# Mutational analysis of a minibinder against a clostridial aspartate kinase

A phenylalanine on a helix is the only aromatic residue in the binding site considered here, on aspartate kinase from Clostridium sp. MCC328. The rest of the site combines helical, strand and loop residues, and its partner is a minibinder of 66 residues.

Target sequence: MAKKYNVELEVLSSLKRVPGTKVKEATNMEKMLVKSVAKDTSVARVMIVGIPDEPGTAFQIFSRVAKAHINVDIILQSIGRDKTKDITFTVAAEKGEEAVAALKEYCDKLGAKSLSYDTDVAKISIVGAGMQTHEGVAARMFEALGDAGINIQMISTSEIKVSVLIAKEDADRAVSIVHASFFNDALDL

Starting binder sequence: GDKEYVVKLPKVKDKEDRREVIKFAQKLLPGLIEADRKGEVEPGEIIVRELTTKKGRKYKLTAQVN

Predicted starting complex, target first:
């Protein structure tokens, strides 16, 4: 036990002071800033396609979702075709059908091309203070996932976490990859 | 501070293009945060940026402050 512990400490110590290697120092700082990696596979992605690109439509949509007592997480609007826009947002998986039901009448009135949800997504997050100001931390997460061939569908950054939305089938592999990028020795246990 | 910065990425199959798109997203995100701090971006404003990769493919990324 004592020998194993001493060997691991020596390895970490030798990584601190590589002359001229700025990347390794940033890597050590990134490890100290990330406190945990979280996986959420209970997410529904609600997609509204082809609504008029007019002021107030997003407000009406999220007002209706709020009146249904559905918490919204990640929100994104994107430009559609022919002066339309699309809205994507996430809710708890068990609220996906409810969210669609709350919006159906309004989306039909707007002439939306489609209104749907799916649960084929997972959210992977790194948690720690200063996530918005330490761009190297986020970059390391994204690069690790990209090198593993995992498509990042969306990125969300707040003060305390960086989250990515990925295919649900990739969730366990993504957690392992991201965790190894920041916590790859026994001291993380 | 309850602000959230969101970027939507396209699906990218080519490994080299994927690295370029990810690096582009890495630059877009701090730029969005800085623009918001300067009052140059409104909540919910749809920001689109296009990248042409070394292989000549074009990818669009969408960004927002919420």
């Amino acid at each position: 036990m004592a020998k194993k512990y001493n060997v691991e400490l020596e390895v970490l110590s030798s990584l601190k002071r590589v002359p001229g290697t700025k990347v390794k120092e940033a890597t050590n700082m990134e490890k100290m800033l990330v406190k945990s990696v979280a996986k959420d596979t209970s997410v529904a992605r609600v997609m509204i396609v082809g609504i008029p690109d007019e002021p107030g439509t997003a407000f009406q949509i999220f007002s209706r979702v709020a009146k249904a007592h559905i918490n919204v997480d990640i929100i994104l609007q994107s430009i559609g075709r022919d002066k339309t826009k699309d809205i994507t947002f996430t809710v708890a998986a068990e609220k996906g059908e409810e969210a669609v039901a709350a919006l159906k009448e309004y989306c039909d009135k707007l002439g939306a091309k489609s209104l749907s949800y799916d649960t084929d997504v997972a959210k992977i997050s790194i948690v720690g203070a200063g996530m918005q100001t330490h761009e190297g931390v986020a970059a390391r997460m994204f690069e690790a996932l990209g090198d593993a061939g995992i498509n990042i569908q969306m990125i969300s950054t707040s003060e305390i976490k960086v989250s990515v939305l990925i295919a649900k089938e990739d969730a366990d592999r993504a957690v392992s990859i991201v965790h190894a990028s920041f916590f790859n020795d026994a001291l993380d246990l | 501070g309850d602000k959230e910065y969101v970027v939507k990425l396209p699906k990218v199959k080519d490994k080299e293009d994927r690295r370029e798109v990810i690096k582009f997203a890495q630059k877009l995100l701090p730029g969005l945060i800085e623009a918001d701090r300067k009052g140059e971006v409104e909540p919910g404003e749809i920001i689109v940026r296009e990248l042409t990769t070394k292989k000549g493919r074009k990818y669009k990324l969408t960004a927002q402050v919420n």

All structures and outcomes described here are computed predictions, and none comes from a laboratory measurement. In the starting model, the binder's first strand pairs with the target strand running from Gln153 to Thr157. Its helix lies against the target helix bearing Phe142, and its other strands meet target residues Ile75 to Ile79. Each step mutates the template, meaning the best design so far, and is judged against it.

Step 1. Mutating binder isoleucine 22 to lysine is predicted to impair binding. In the binder's helix, Ile22 packs against target Phe142, whereas lysine forms a salt bridge with target Glu143 instead. The charge pair is apparently a poor exchange for nonpolar contact with the ring, and isoleucine stays.

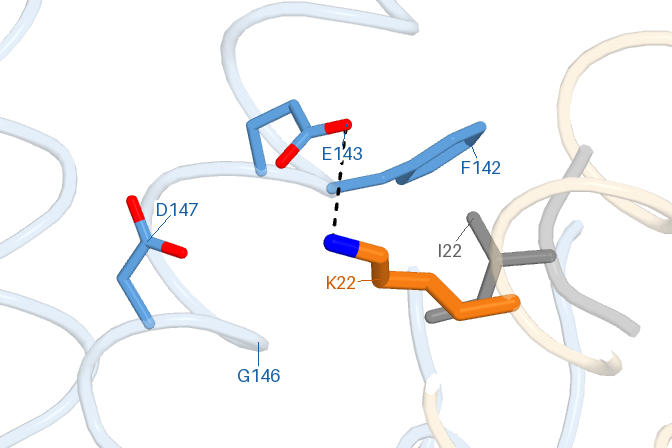
Isoleucine 22 to lysine, with the old side chain in gray, the new one in orange, and target Phe142, Glu143, Gly146 and Asp147 in blue. Only one of the repeated predictions is pictured each time, with dashes for its possible hydrogen bonds; the discussion ignores those that don't recur across predictions.

Step 2. Changing leucine 29 to lysine is predicted to be harmless. Both side chains reach from the binder's helix to target Thr157, so the hydrocarbon portion of lysine may stand in for leucine. With nothing gained, the template is unchanged.

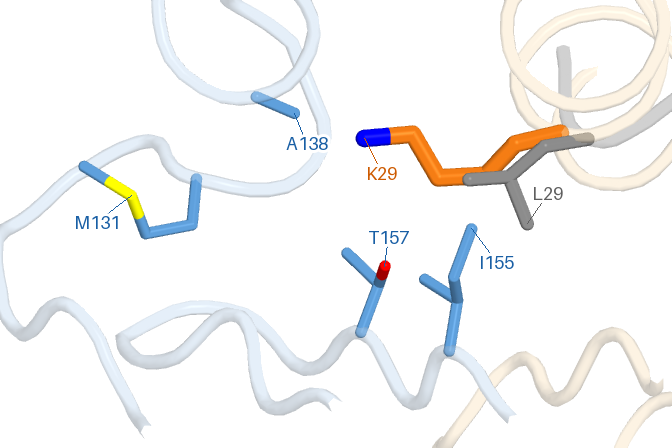
Leucine 29 to lysine, beside target Met131, Ala138, Ile155 and Thr157.

Step 3. With isoleucine 22 to tryptophan, predicted affinity falls sharply. The indole retains contact with target Phe142 and extends to Leu145, Gly146 and Ile152. However, binder Gln26 loses its hydrogen bond to the target's Ala139 backbone, and binder Lys8 and Thr62 lose their packing against target Met154 and Ser78, respectively. The large ring probably disturbs the seating of the binder, and it is rejected.

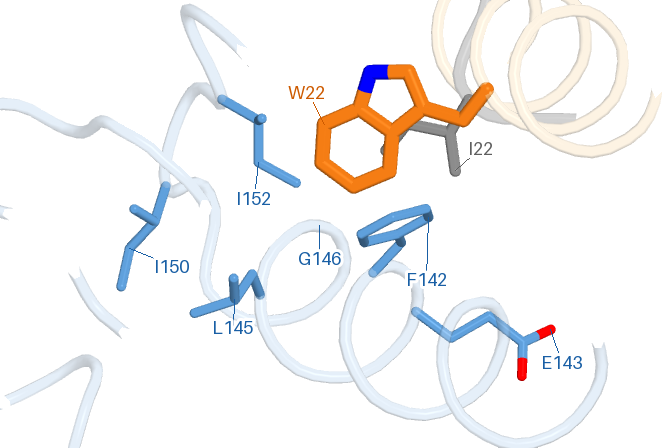
Isoleucine 22 to tryptophan, with target Phe142, Leu145, Gly146 and Ile152.

Step 4. Glutamate 4 to proline leaves predicted affinity about level. Glu4, in the binder's first strand, packs against and hydrogen bonds to target Ser156, but also lies near the negatively charged target Asp73. Proline only grazes target residues 156 to 158. Lost contact and relieved repulsion may cancel, and glutamate is retained.

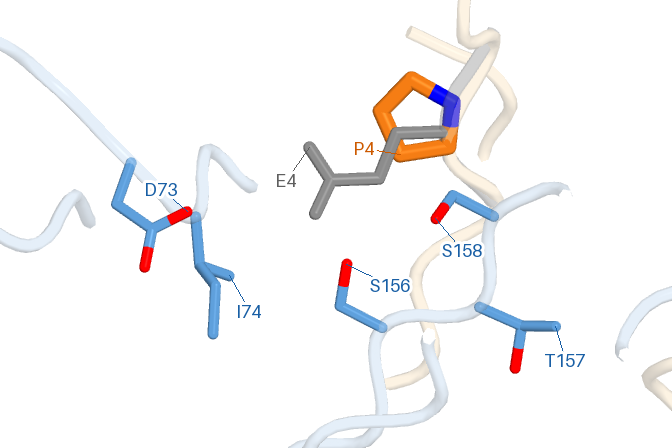
Glutamate 4 to proline, near target Asp73, Ser156, Thr157 and Ser158.

Step 5. The mutation of lysine 11 to glutamine is roughly neutral by the score and is not adopted. The binder's loop lysine rests against target Asn151, which glutamine scarcely reaches, suggesting that this side-chain contact contributes little.

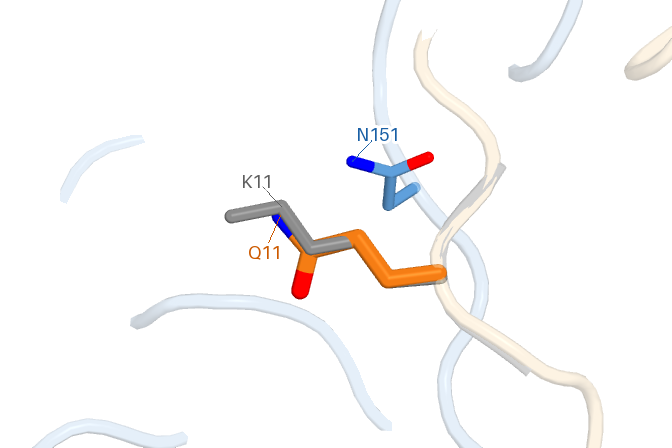
Lysine 11 to glutamine, beside target Asn151.

Step 6. When lysine 3 to leucine, valine 6 to tyrosine and arginine 19 to lysine are combined, the modelled interface deteriorates. Binder Tyr6 adds target Met154 and Ser156 to valine's contacts with Ile74 and Leu76. Meanwhile, binder position 3 loses its backbone hydrogen bond to target Gln132, and position 19 its salt bridge with target Asp147. Hydrogen bonds from binder Glu4 and Gln26 also disappear. These polar losses may outweigh the added packing, but no single mutation can be blamed, and all are dropped.

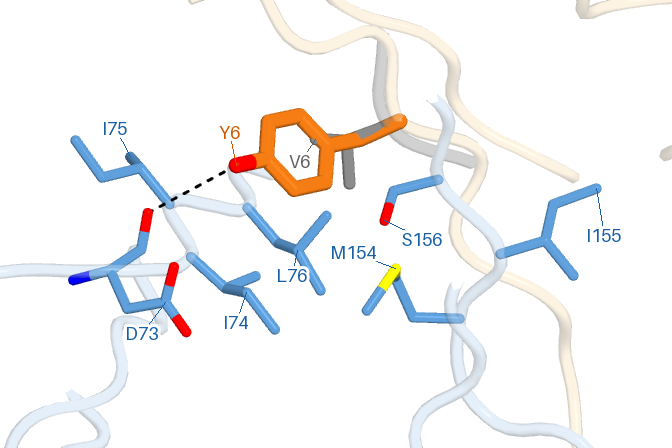
Valine 6 to tyrosine, with target Ile74, Leu76, Met154 and Ser156.

Step 7. Arginine 18 to lysine is predicted to be harmful. This residue of the binder's helix trades a hydrogen bond to the backbone of target Gly146 for one to Asn151, while binder Gln26 loses its bond to target Ala139. Packing elsewhere shifts in both directions. Since charge is conserved, arginine's reach or broad guanidinium group may be what matters, and it is kept.

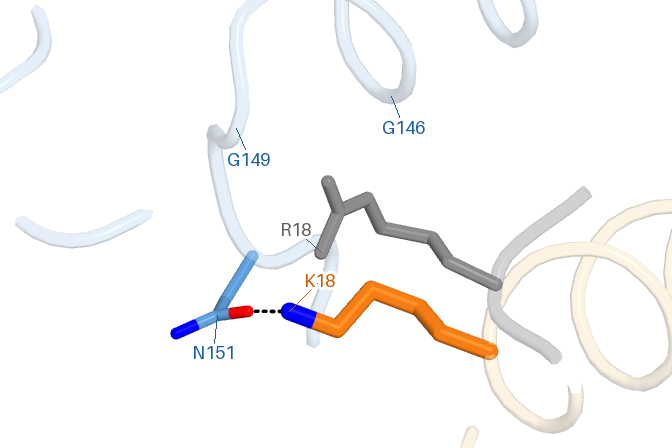
Arginine 18 to lysine, near target Gly146, Gly149 and Asn151.

Step 8. A design carrying glutamate 4 to glutamine, lysine 8 to tyrosine and leucine 29 to methionine is far inferior by the score. Binder Gln4 hydrogen bonds to the target's Asp73 backbone instead of Ser156. Binder Tyr8 keeps target Leu76 but leaves Met154, and binder Met29 adds contact with target Ile155. The first strand may fit less well, although the effects cannot be separated. The template stands.

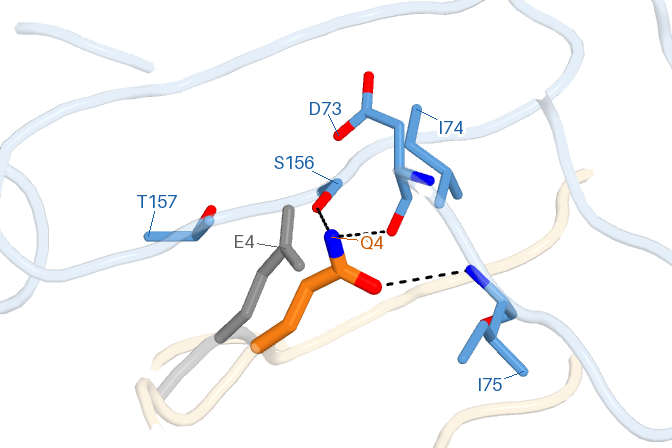
Glutamate 4 to glutamine, with target Asp73, Ile74 and Ser156.

Step 9. Together, arginine 19 to asparagine, isoleucine 33 to glutamate and threonine 62 to leucine are predicted to impair binding severely. Binder Asn19 cannot maintain the salt bridge with target Asp147. Binder Glu33 still meets target Gln132, now with a charged side chain, and binder Leu62 keeps target Ser78 but loses Leu76. Any of these changes could contribute, and none is retained.

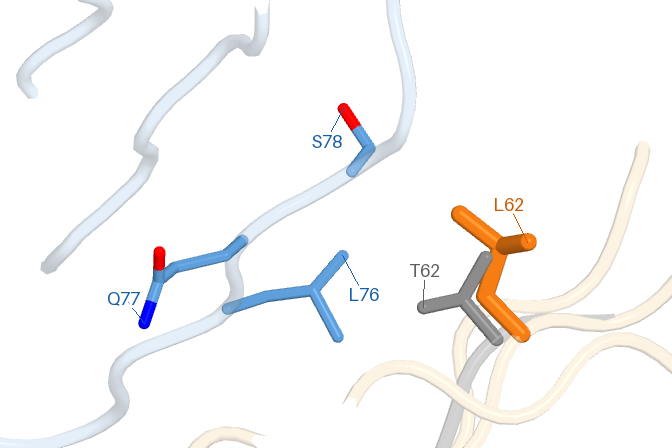
Threonine 62 to leucine, beside target Leu76, Gln77 and Ser78.

Step 10. On mutation of glutamine 64 to phenylalanine, predicted affinity falls. Gln64, in the binder's third strand, lies against target Leu76 and Gln77 and hydrogen bonds to the latter's backbone. Phenylalanine preserves only the Leu76 contact, and binder Asn66 also loses its bond to the target's Ile75 backbone. This stretch of main chain seems to prefer polar partners, and glutamine remains.

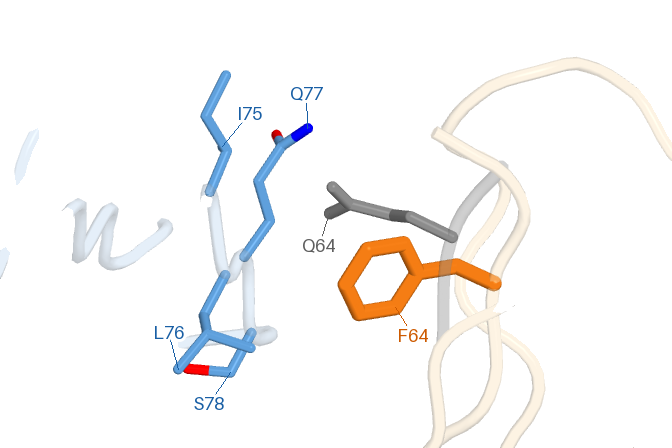
Glutamine 64 to phenylalanine, along target Ile75 to Ser78.

Step 11. With lysine 3 to proline, the modelled interface improves. This binder loop position keeps its backbone hydrogen bond to target Gln132, and the backbone of binder Val12 gains one to target Asn151. Proline restricts main-chain motion and may help to order the entry into the first strand. This design becomes the template.

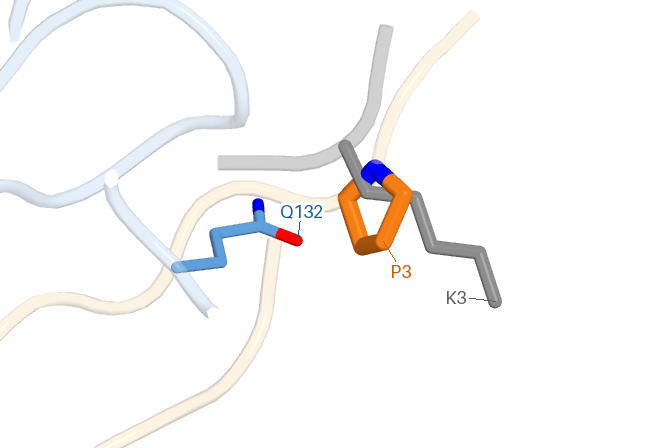
Lysine 3 to proline, beside target Gln132.

Step 12. Glycine 44 to proline is predicted to be harmful and is discarded. Either residue in this binder loop only brushes target Gln77, and binder Val6 gains contact with target Ser156, so the contacts do not explain the decline. The loop may need a conformation more accessible to glycine.

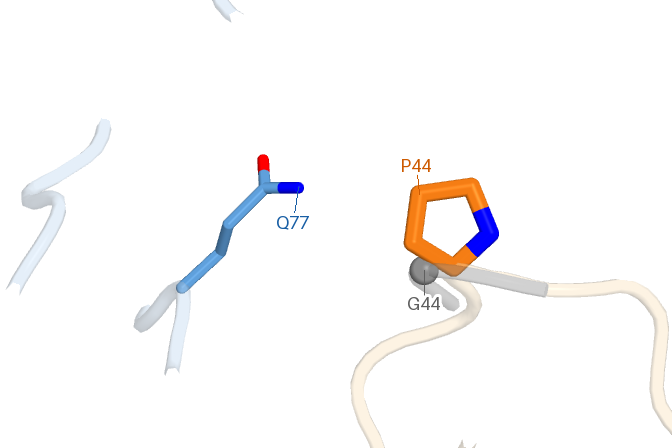
Glycine 44 to proline, near target Gln77.

Step 13. Lysine 8 to glutamine makes little difference to predicted binding. Glutamine covers target Leu76 and Met154 as lysine does, which suggests that this strand position needs no charge. Binder Arg18 loses its hydrogen bond to target Gly146 without evident cost. The template keeps lysine.

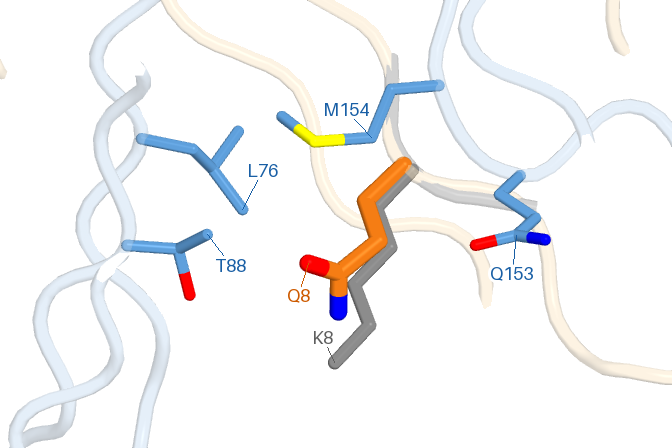
Lysine 8 to glutamine, with target Leu76, Thr88, Gln153 and Met154.

Step 14. The combination of valine 7 to isoleucine, lysine 8 to glutamine and isoleucine 22 to valine is superior by the score. Each position keeps its target partners: Ile7 pairs with the Ile155 backbone, Gln8 lies over Leu76 and Met154, and Val22 meets Phe142. Binder Leu29 regains contact with target Thr157, while the bonds from binder Val12 to target Asn151 and from binder Arg18 to target Gly146 are lost. Since Gln8 alone is neutral, the aliphatic changes may refine the fit, but neither is isolated. All three mutations enter the template.

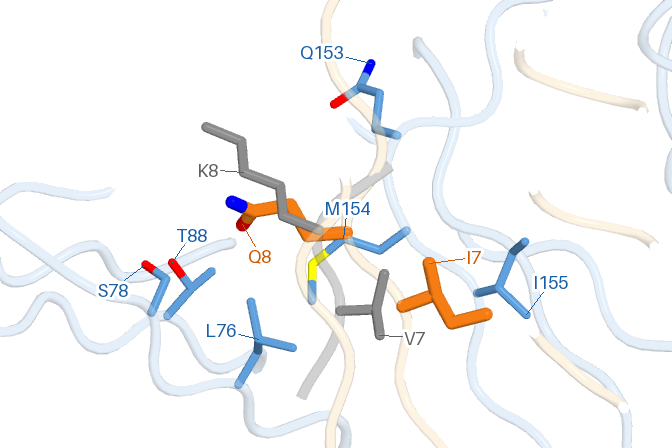
Lysine 8 to glutamine and valine 7 to isoleucine, with target Leu76, Gln153, Met154 and Ile155.

Step 15. After tyrosine 5 to asparagine, the modelled interface deteriorates greatly. Backbone pairing with target Thr157 survives, but the ring's packing against target Gln132 is gone. Strand pairing alone thus appears insufficient at this position, and tyrosine is kept.

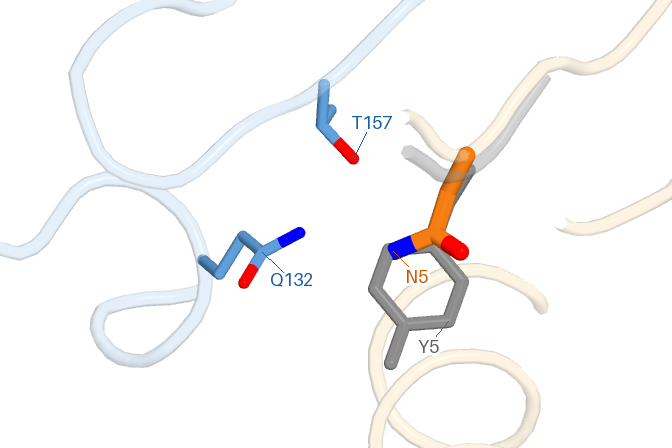
Tyrosine 5 to asparagine, beside target Gln132 and Thr157.

Step 16. Introducing valine 12 to isoleucine, valine 22 to serine and asparagine 66 to aspartate makes predicted affinity fall steeply. Binder Ile12, like valine, hardly meets target Asn151. Binder Ser22 largely gives up target Phe142, and binder Asp66 and Gln26 lack the hydrogen bonds to target Ile75 and Ala139, respectively. Serine offers little nonpolar surface and aspartate lacks asparagine's donor group, so either could be responsible. The set is rejected.

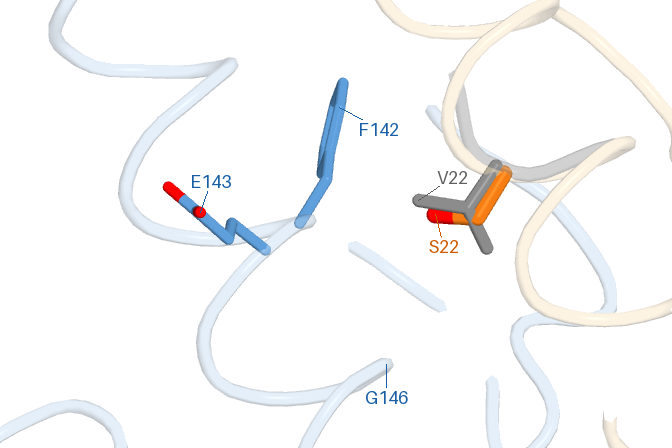
Valine 22 to serine, with target Phe142, Glu143 and Gly146.

Step 17. Leucine 61 to phenylalanine is predicted to improve binding. Neither residue, in the binder's third strand, makes lasting contact with the target. Nevertheless, binder Leu9 gains packing against target Gln153 and Met154, and binder Val12 recovers its backbone bond to target Asn151, against which binder Arg18 ceases to pack. The benefit is presumably indirect, perhaps through packing within the binder that adjusts the first strand. Phe61 is carried forward.

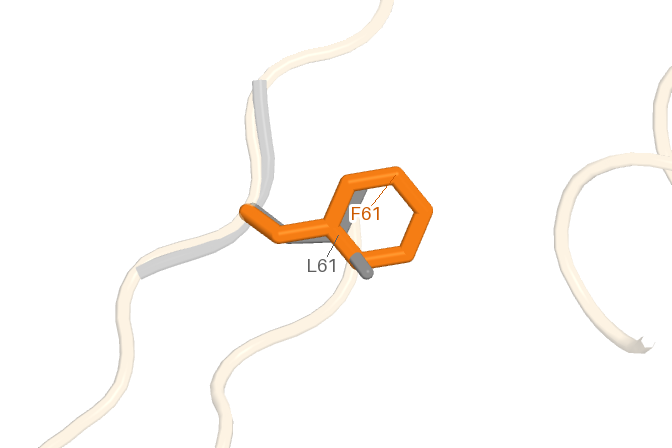
Leucine 61 to phenylalanine, with no target residue close enough to be drawn.

Step 18. Proline 30 to alanine is predicted to be harmless, though no improvement. Proline in the binder's helix rests on target Glu135, whereas alanine makes only a glancing contact. That packing seems dispensable, and the template is left as it is.

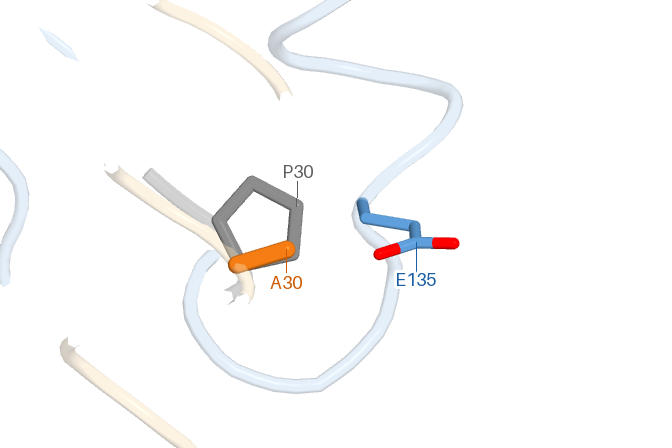
Proline 30 to alanine, beside target Glu135.

The best design overall is that of step 17, which is far superior to the start by the score and has a confidently predicted interface. It differs from the starting binder at Pro3, Ile7, Gln8, Val22 and Phe61.

Final binder sequence: GDPEYVIQLPKVKDKEDRREVVKFAQKLLPGLIEADRKGEVEPGEIIVRELTTKKGRKYKFTAQVN

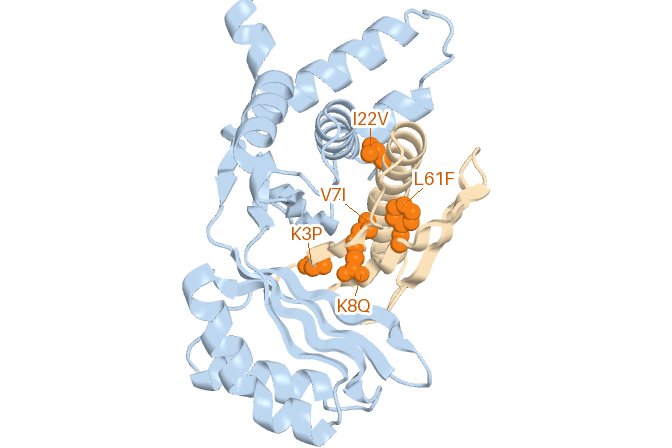
The final complex, with the target in pale blue, the binder in pale orange and the side chains that differ from the start as orange spheres.

Against this target, the predictions favor a binder strand whose positions 5, 7 and 9 pair through the backbone with target Thr157, Ile155 and Gln153. Side chains reinforce the pairing: a tyrosine at binder position 5 lies against target Gln132, valine at 6 against Leu76, and leucine at 9 across Ile152 to Ile155. Position 8 accepts lysine or glutamine. On the binder's helix, the predictions favor a modest aliphatic residue, valine or isoleucine, at position 22 opposite target Phe142, and arginine over lysine at 18, while Gln26 supplies a hydrogen bond to target Ala139. Amides at binder position 64 and, less certainly, 66 suit the target backbone at Gln77 and Ile75.

The predictions also favor binder Pro3, Gly44 and Phe61, probably for their effects on the fold, and tolerate the single mutations tried at positions 4, 11, 29 and 30. They argue against lysine, tryptophan and possibly serine at 22, against asparagine in place of the ring at 5, and against trading the amide at 64 for an aromatic group.